# Fitting a minibinder's sheet to methyltransferase H

The starting design is a 67-residue minibinder that lays a four-stranded sheet against its target, ribosomal RNA small subunit methyltransferase H. Every structure and outcome here is computed, and none is measured.

Target sequence: MIKTAETYHVPVLLKESVDGLNIRPGGIYVDVTFGGGGHSREILSRLTGGAHLYSFDQDADAEGNVIGDRWWVLGDNEKPKGEKEERPGTSSGPNTYHLSPEEGDEEEQHDISSGPNTYHLSPEEGDEEEQHDISLTPNTQHLSPQPFTFVRSNFRYLKNWMRYYGVDHIDGLLADLGVSSHHFDDETRGFSFRFDAPLDMRMNKRGGRTAADIVNEYDENRLADVFYLYGELKNSRRIAAALVKARAQGRIETTQDFVQAVEPLFRREREKKDMAKLFQALRIEVNNEMTALKEMLLAATELLKPGGRLSVITYHSLEDRIVKNVMKAGNPEGKVAQDFFGRIETPFRPVNNKVIVPEDDEQQRNPRSRSAKLRIAEKK

Starting binder: MKREVKFIKDLEEFEKELEKALEELEKSGEPMTVILFLHDKDTNDTTAVALVGSDKKGKDFVDVEER

Computed backbone of the complex, before any changes:
């Protein structure tokens, strides 16, 4: 039943990023990138005094990591009886599935005692399970539901969801950005030019525009902007023109069709690197990754209390630039706001002036961590 | 407190649900919060988000965001 860490990335900079939250009794924390739950589990292990964690992920597979026996087993010696090994996959509900106690057998409030986590926080589920804990000792508090709410949603709606839950301010937010290795392993979805596949790139197959739709339907200028901004490609206008010319001869539908249309524009010694940048640019646009990131960071800036912590792991220069700009200037563009008198207004002070990178042993054990950069800032 | 989440594909239905939530907010003395997404499940597009409710102090709020 429980989906394993093999489906998701090993947590990067786990200790350092969670230390950066400066977790305090009663605090409200957010993990906008739940994934396999690694960072969220570490945050939960440190919560005391009525604290609570809200975790976001739009991926249905990540939601499975929440619902499985793994979360109940953390605090309970007895597995719920009568549950199916798997839930029906036709849960048509909201993106707000919560870690639910077992139906009819959840009584203890201390996983839920500081508020919403004992709940079916989604109205569409409607049912609350109670777990009866008749043998309490101080060391058995983990037998209750966790102080935890899962939000199945794009983190760009962070502000909307926090207001929905009645949370006006938070004490810390963690983001582990970048692309899940699970999505790269899906050969049928066109994320890699190494496989000839439909030009798709959607992280969530529930709908939306594919990469093929973008390549065939965006006008030349808009397409060039995508490659320039997200691919950092100086010849973006030539690439866009080549695609427009090629799509006039027939719709560009596969990764191979795309590669053939643009391949002549690249030098052989840089072709693989530049092609990877093209695919990255399309993936970012298909999934609104930079817009969502910017909106989330602006919402986080507004939501964080004075003294609250923003802890962000990035894996490529586009992510890092946006995060750095927000931490320095309060906006993704890096424009320093001045009041009428020319005074500089910045919402954060850096906690670490030097970016934190993984130690050598972590980099050897986890190749994804090799490009990781951790930035931590404190809200003024 | 009453909390509801709805995903609605059709604009007319979205507007009707928003009007219903506003009417309930005006008539109800009970705390409530409703979030509505104008969302096409087939395309995965969200073109509007509405949040309607009352906070713990009883102050009403309406927040509609178009995309």
């Amino acid at each position: 039943m429980i989906k394993t860490a093999e489906t998701y990335h090993v947590p990067v900079l786990l200790k350092e990023s969670v230390d950066g939250l400066n977790i305090r009794p009663g605090g409200i924390y957010v993990d906008v990138t739940f994934g396999g739950g690694g960072h969220s589990r570490e945050i939960l292990s440190r919560l005391t005094g009525g604290a609570h964690l809200y975790s976001f992920d739009q991926d249905a597979d990540a939601e499975g990591n929440v619902i499985g026996d793994r979360w109940w087993v953390l605090g309970d010696n007895e597995k719920p009886k009568g549950e199916k090994e798997e839930r029906p996959g036709t849960s048509s509900g909201p993106n707000t599935y919560h870690l639910s106690p077992e139906e009819g057998d959840e009584e203890e409030q201390h996983d839920i005692s500081s508020g919403p986590n004992t709940y079916h926080l989604s109205p569409e589920e409607g049912d609350e399970e109670e777990q009866h804990d008749i043998s309490l000792t101080p060391n058995t508090q983990h037998l209750s539901p966790q102080p935890f709410t899962f939000v199945r949603s794009n983190f760009r709606y962070l502000k909307n969801w926090m207001r929905y839950y009645g949370v006006d301010h938070i004490d810390g937010l963690l983001a582990d950005l970048g692309v899940s290795s699970h999505h790269f392993d899906d050969e049928t979805r066109g994320f890699s030019f190494r496989f000839d596949a439909p030009l798709d790139m959607r992280m969530n197959k529930r709908g939306g525009r594919t990469a093929a739709d973008i390549v065939n339907e965006y006008d030349e200028n808009r397409l060039a902007d995508v490659f320039y901004l997200y691919g950092e490609l100086k010849n973006s206008r030539r690439i866009a023109a080549a695609l427009v010319k090629a799509r006039a001869q027939g719709r560009i539908e596969t990764t191979q069709d795309f590669v053939q249309a643009v391949e002549p524009l690249f030098r052989r010694e840089r072709e693989k690197k530049d092609m990877a940048k093209l695919f990255q640019a399309l993936r970012i646009e298909v999934n609104n990754e930079m817009t969502a990131l910017k909106e989330m960071l602006l919402a986080a800036t507004e939501l964080l209390k004075p003294g609250g912590r923003l802890s962000v792991i990035t894996y490529h220069s586009l992510e890092d630039r946006i995060v750095k700009n927000v931490m320095k200037a309060g906006n993704p563009e890096g424009k320093v706001a001045q009041d009428f008198f020319g005074r500089i207004e910045t919402p954060f002070r850096p906690v670490n002036n030097k970016v934190i990178v993984p130690e050598d042993d972590e980099q050897q054990r986890n190749p994804r961590s090799r490009s990781a950069k951790l930035r931590i800032a404190e809200k003024k | 407190m009453k909390r509801e989440v709805k995903f609605i594909k059709d604009l007319e239905e979205f507007e009707k649900e928003l009007e219903k939530a506003l009417e309930e907010l005006e008539k109800s003395g009970e705390p409530m919060t409703v979030i509505l997404f104008l969302h096409d499940k087939d395309t995965n597009d969200t073109t509007a988000v509405a949040l309607v409710g009352s906070d713990k102090k009883g102050k009403d709020f309406v927040d509609v965001e178009e995309r």

The sheet covers a target helix bearing Asn160, Trp161, Arg163, Tyr164 and Tyr165, along with Tyr157 in the adjoining loop. Each candidate carries one or two swaps in the binder and is compared with the parent sequence, meaning the best design so far.

## The sheet face and its loops

Problem: True or false: p.Ile35Met would boost the binder's predicted affinity for the target.

Solution: True, predicted affinity rises sharply. Binder position 35, on strand 2, rests against the target's Asn160, Trp161 and Tyr164 both before and after. The pose shifts, and binder Phe61 leaves target Arg163. Unbranched, flexible methionine may settle among the aromatic rings more easily than isoleucine. This candidate becomes the parent sequence.

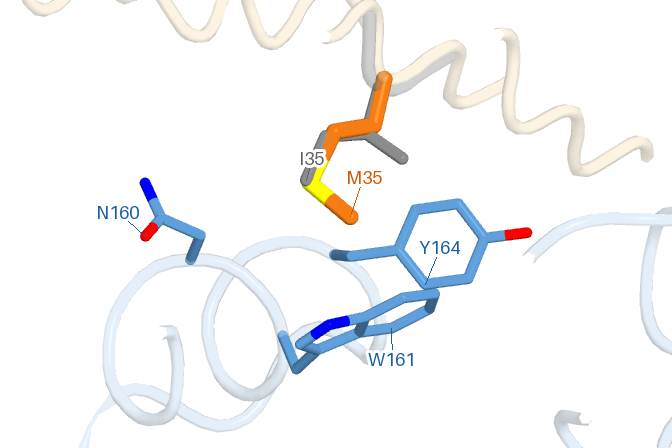
The p.Ile35Met swap beside target Asn160, Trp161 and Tyr164, with the old side chain gray, the new one orange and target residues blue. Only one of the repeated predictions is pictured each time, with dashes for its possible hydrogen bonds; the discussion ignores those that don't recur across predictions.

Problem: Is p.Lys41Arg with p.Asp42Tyr a gain, a loss or neutral for predicted binding?

Solution: Neutral. The original loop residues only graze the target, Lys41 at Arg206 and Gly207, and Asp42 at Gly207 and Gly208. In the shifted pose, neither replacement keeps a lasting contact, so there was probably little to lose. The parent sequence stays.

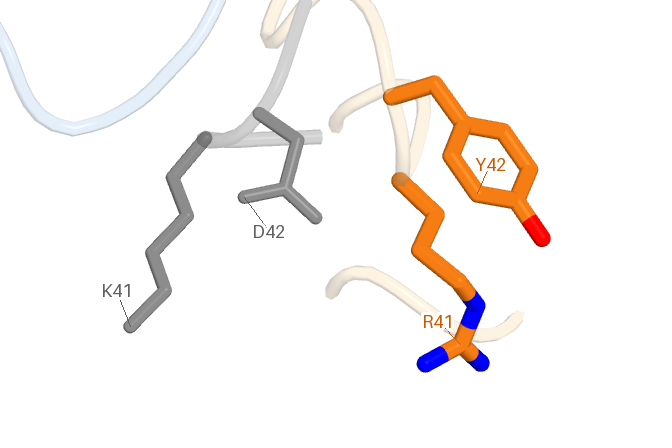
The p.Lys41Arg and p.Asp42Tyr swaps, with no target residue close enough to draw.

Problem: Does predicted binding get worse or better with p.Val5Ile?

Solution: Much worse, most likely. Like valine, isoleucine at this strand 1 position meets target Trp161 and Tyr164. However, the binder moves, and its Phe37 loses contact with Trp161. The extra carbon may crowd a spot that valine already fills. The swap is dropped.

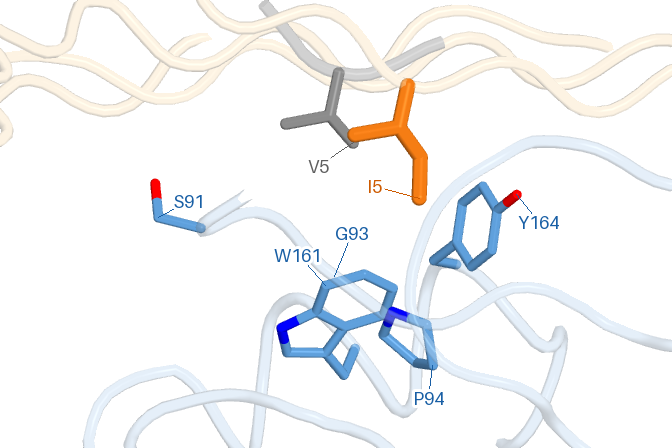
The p.Val5Ile swap near target Pro94, Trp161 and Tyr164.

Problem: True or false: p.Pro31Asp with p.Met35Ile would raise predicted affinity.

Solution: False; predicted affinity falls steeply, and the candidate cannot be placed reliably on the target. The binder's loop residue Pro31 had no lasting contact, whereas Met35 lay against target Asn160, Trp161 and Tyr164. Undoing the earlier gain plausibly hurts, but losing proline's backbone restraint could also matter. Neither swap is kept.

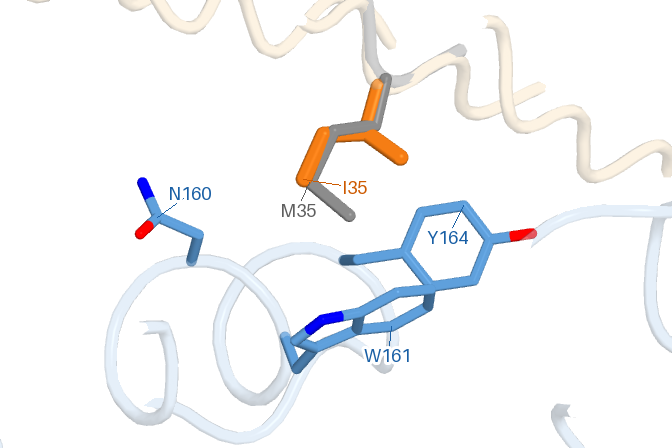
The p.Met35Ile swap laid onto the parent's pose, by target Asn160, Trp161 and Tyr164.

## The charged ends of the binder

Problem: Label p.Lys56Ser with p.Arg67Tyr as a predicted gain, loss or neutral change.

Solution: A large loss. Binder loop position 56 has no stable target contact as lysine or serine. The terminal Arg67 lies against target Tyr157 and forms a salt bridge with Glu295, despite sitting near the like-charged Arg156. In a shifted pose, tyrosine touches Arg156 and Tyr157 but gives up the bridge. That is a likely cause, though this pair cannot establish it. The parent sequence stands.

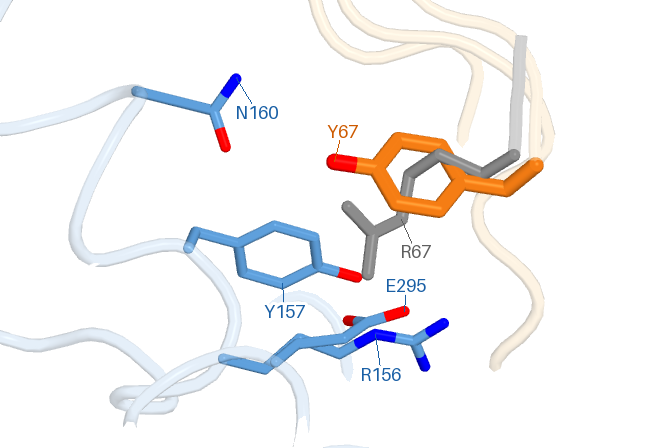
The p.Arg67Tyr swap from this pair, among target Arg156, Tyr157, Asn160 and Glu295.

Problem: Is binding expected to get worse or better with p.Arg67Tyr alone?

Solution: Much worse, so this swap suffices for a large predicted loss. The binder shifts, and Tyr67 touches target Tyr157 and Glu295 and hydrogen-bonds to Asn160. A neutral ring cannot reproduce arginine's salt bridge, which seems to outweigh any repulsion from target Arg156. Arg67 stays.

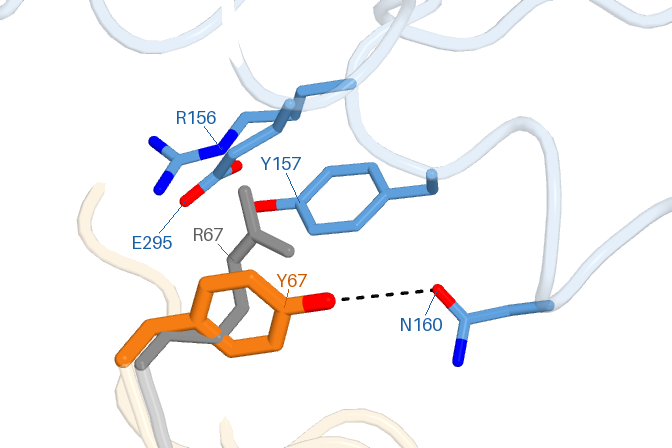
The lone p.Arg67Tyr swap among target Arg156, Tyr157, Asn160 and Glu295.

Problem: True or false: p.Arg3Phe would strengthen predicted binding.

Solution: False; predicted binding weakens greatly, with no trustworthy pose. On strand 1, binder Arg3 lies along target Tyr164 and Tyr165 and hydrogen-bonds to their backbone. Phenylalanine offers a hydrophobic surface but no side-chain donor, which probably explains the decline. The swap is discarded.

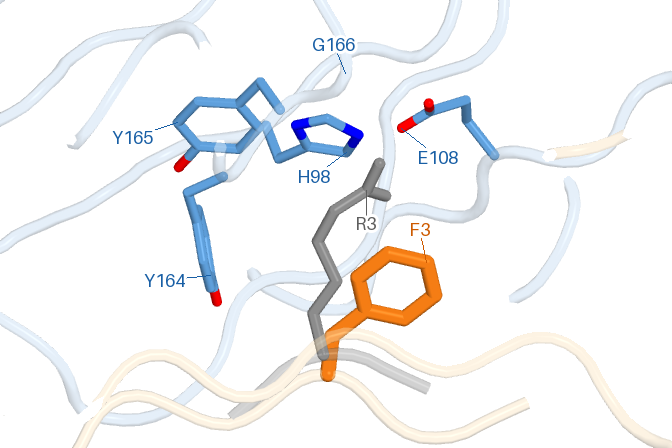
The p.Arg3Phe swap laid onto the parent's pose, near target Tyr164, Tyr165 and Gly166.

Problem: Gain, loss or neutral: what is predicted for p.Asp42Asn with p.Glu65Val?

Solution: A large loss. Binder Asp42 only brushed target Gly207 and Gly208, while Glu65, on strand 4, hydrogen-bonded to Asn160. Neither replacement holds a contact. As the pose moves, binder Val49 leaves Asn160 and Phe61 regains Arg163. Since position 42 tolerated an earlier change, the missing hydrogen bond is the stronger suspect, though it is not tested alone. Both swaps are dropped.

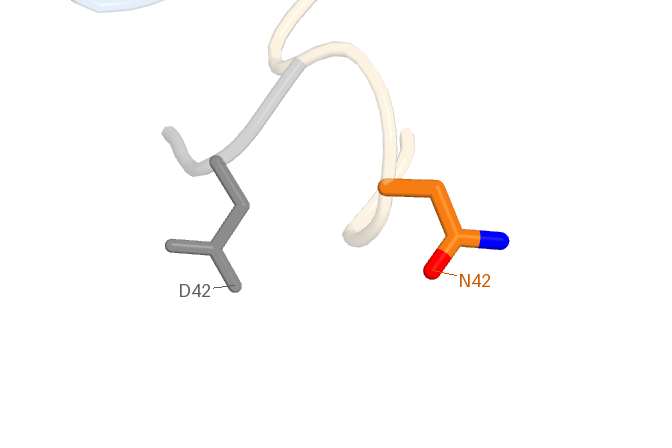
The p.Asp42Asn swap, with no target residue within drawing range.

## Around the target's Tyr164 and Tyr157

Problem: Would p.Thr33Val make predicted binding worse or better?

Solution: Better, most likely. Both side chains at this strand 2 position rest on target Tyr164, with some change in pose. Valine keeps threonine's shape but has a methyl in place of the hydroxyl, which may suit the aromatic ring better. This candidate is the new parent sequence.

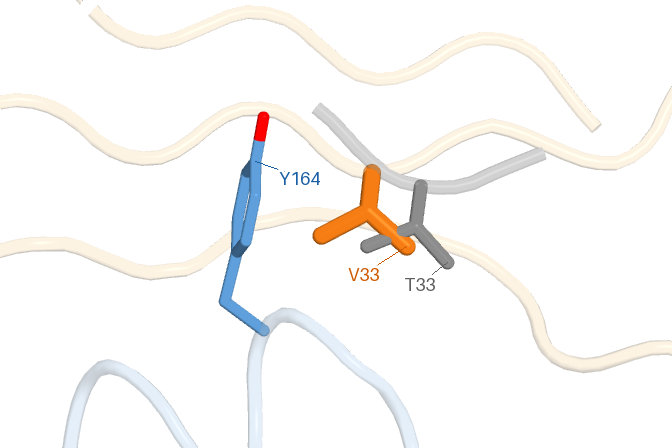
The p.Thr33Val swap next to target Tyr164.

Problem: True or false: p.Val33Trp with p.Thr46Tyr would boost predicted affinity.

Solution: False; predicted affinity drops a long way. Binder Trp33 still meets target Tyr164. In the binder's loop, Tyr46 touches target Tyr157 but lacks threonine's hydrogen bond to it.

The shifted binder gains a salt bridge from Asp45 to Arg156, a hydrogen bond from Asp45 to Tyr157, and contact between Phe61 and Arg163. Its Arg3, however, loses the bond to the Tyr165 backbone. Either bulky ring could be displacing the sheet, and neither is kept.

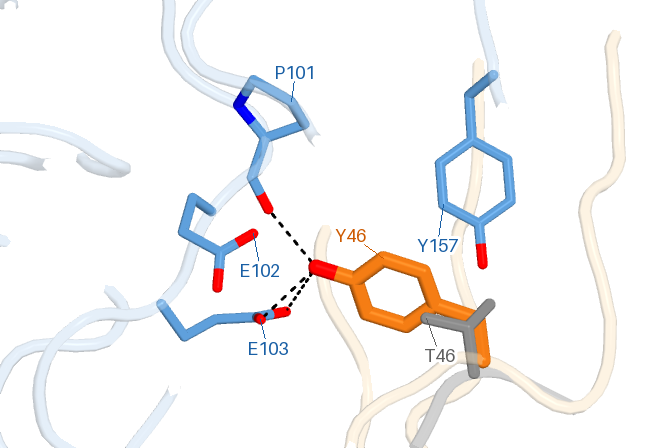
The p.Thr46Tyr swap with target Pro101, Glu102, Glu103 and Tyr157.

Problem: How would you label the predicted effect of p.Arg3Ile with p.Val33Leu: gain, loss or neutral?

Solution: A large loss, with no dependable pose. Binder Arg3 and Val33 both lay against target Tyr164. Isoleucine cannot supply arginine's hydrogen bonds to the target backbone, echoing the phenylalanine result, but the larger Leu33 may contribute too. The parent sequence is unchanged.

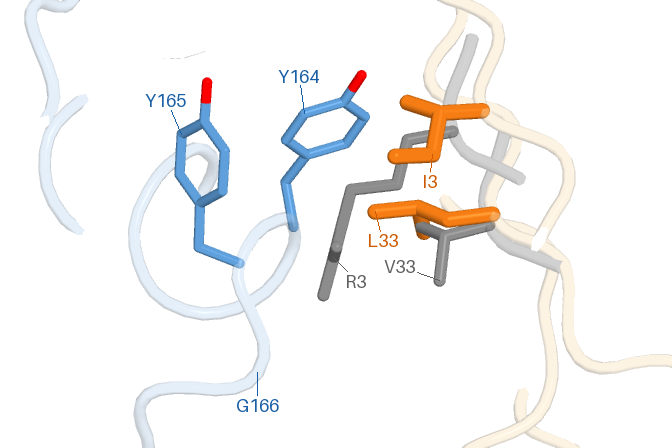
The p.Arg3Ile and p.Val33Leu swaps laid onto the parent's pose, near target Tyr164, Tyr165 and Gly166.

Problem: Does p.Thr46Val with p.Val49Ile worsen or improve predicted binding?

Solution: It most likely improves it. Binder Val46 stays against target Tyr157 without threonine's hydrogen bond. On strand 3, Val49 touched Asn160, and in the adjusted pose Ile49 reaches Tyr157 as well. Fuller hydrophobic cover of that ring may explain the gain, though the credit cannot be divided. Both swaps enter the parent sequence.

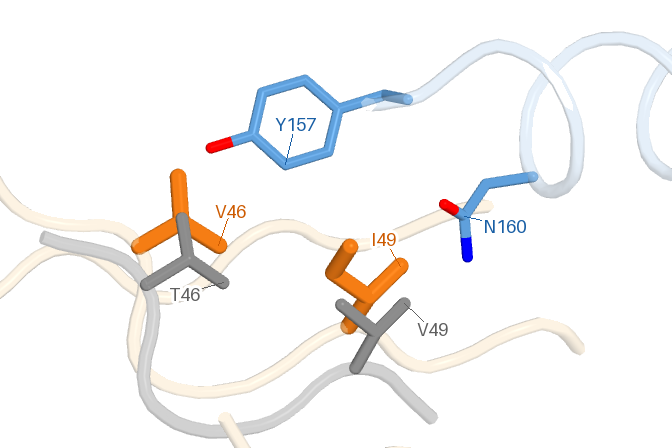
The p.Thr46Val and p.Val49Ile swaps beside target Tyr157 and Asn160.

Problem: True or false: p.Val46Met would increase predicted affinity.

Solution: False; predicted affinity goes down. The pose shifts, but binder position 46 touches target Tyr157 either way, so the contacts do not explain the loss. A compact side chain may simply fit this loop better. Val46 stays.

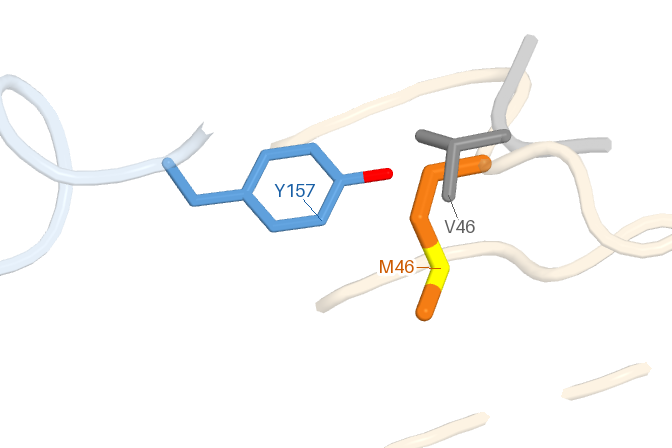
The p.Val46Met swap next to target Tyr157.

Problem: Is p.Val5Asn a predicted gain, a loss or neutral?

Solution: A large loss, and no convincing pose emerges. Binder Val5 sat against target Trp161 and Tyr164, where a polar amide would probably shed water without finding good partners. Together with the isoleucine result, this suggests that both size and hydrophobicity matter here. The swap is not kept.

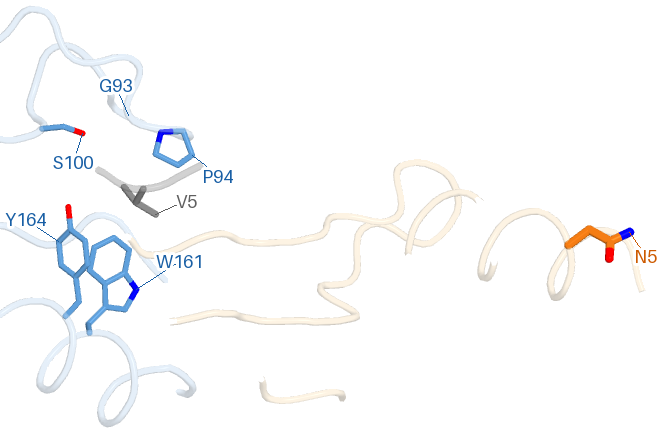
The p.Val5Asn swap laid onto the parent's pose, near target Pro94, Trp161 and Tyr164.

## What this target wants

The best design carries p.Thr33Val, p.Ile35Met, p.Thr46Val and p.Val49Ile. It is predicted to bind far better than the starting design, and its modelled interface is confident.

Final binder: MKREVKFIKDLEEFEKELEKALEELEKSGEPMVVMLFLHDKDTNDVTAIALVGSDKKGKDFVDVEER

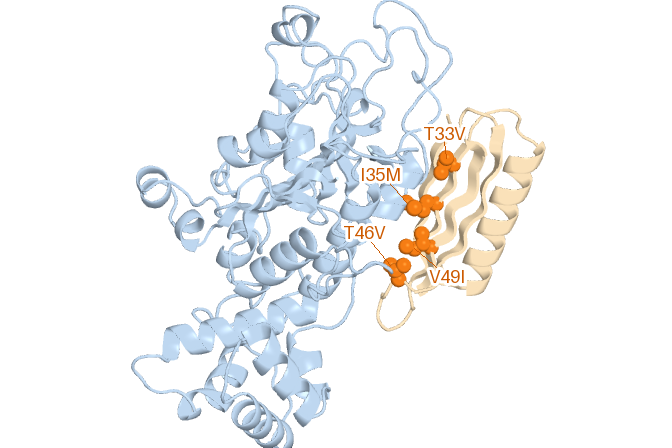
The final complex, with the target pale blue, the binder pale orange and the side chains that differ from the start as orange spheres.

The predictions favor closely fitted hydrophobic side chains over the target's aromatic patch. Around target Trp161 and Tyr164, that means flexible Met35 and small Val5 and Val33 on the binder. At target Tyr157, it means compact Val46 paired with Ile49. Binder Phe37 and Leu51 also contribute packing, though neither is varied.

At the rim, the predictions favor keeping binder Arg3 for the backbone of target Tyr164 and Tyr165, Arg67 for Glu295 and, less certainly, Glu65 for Asn160. Binder Asp63 forms an untested salt bridge with target Arg163, while loop positions 41 and 42 appear to add little.

The predictions argue against replacing either binder arginine with an uncharged side chain, making position 5 larger or polar, and lengthening position 46. Extra bulk at position 33 also looks risky, although it appears only alongside other swaps.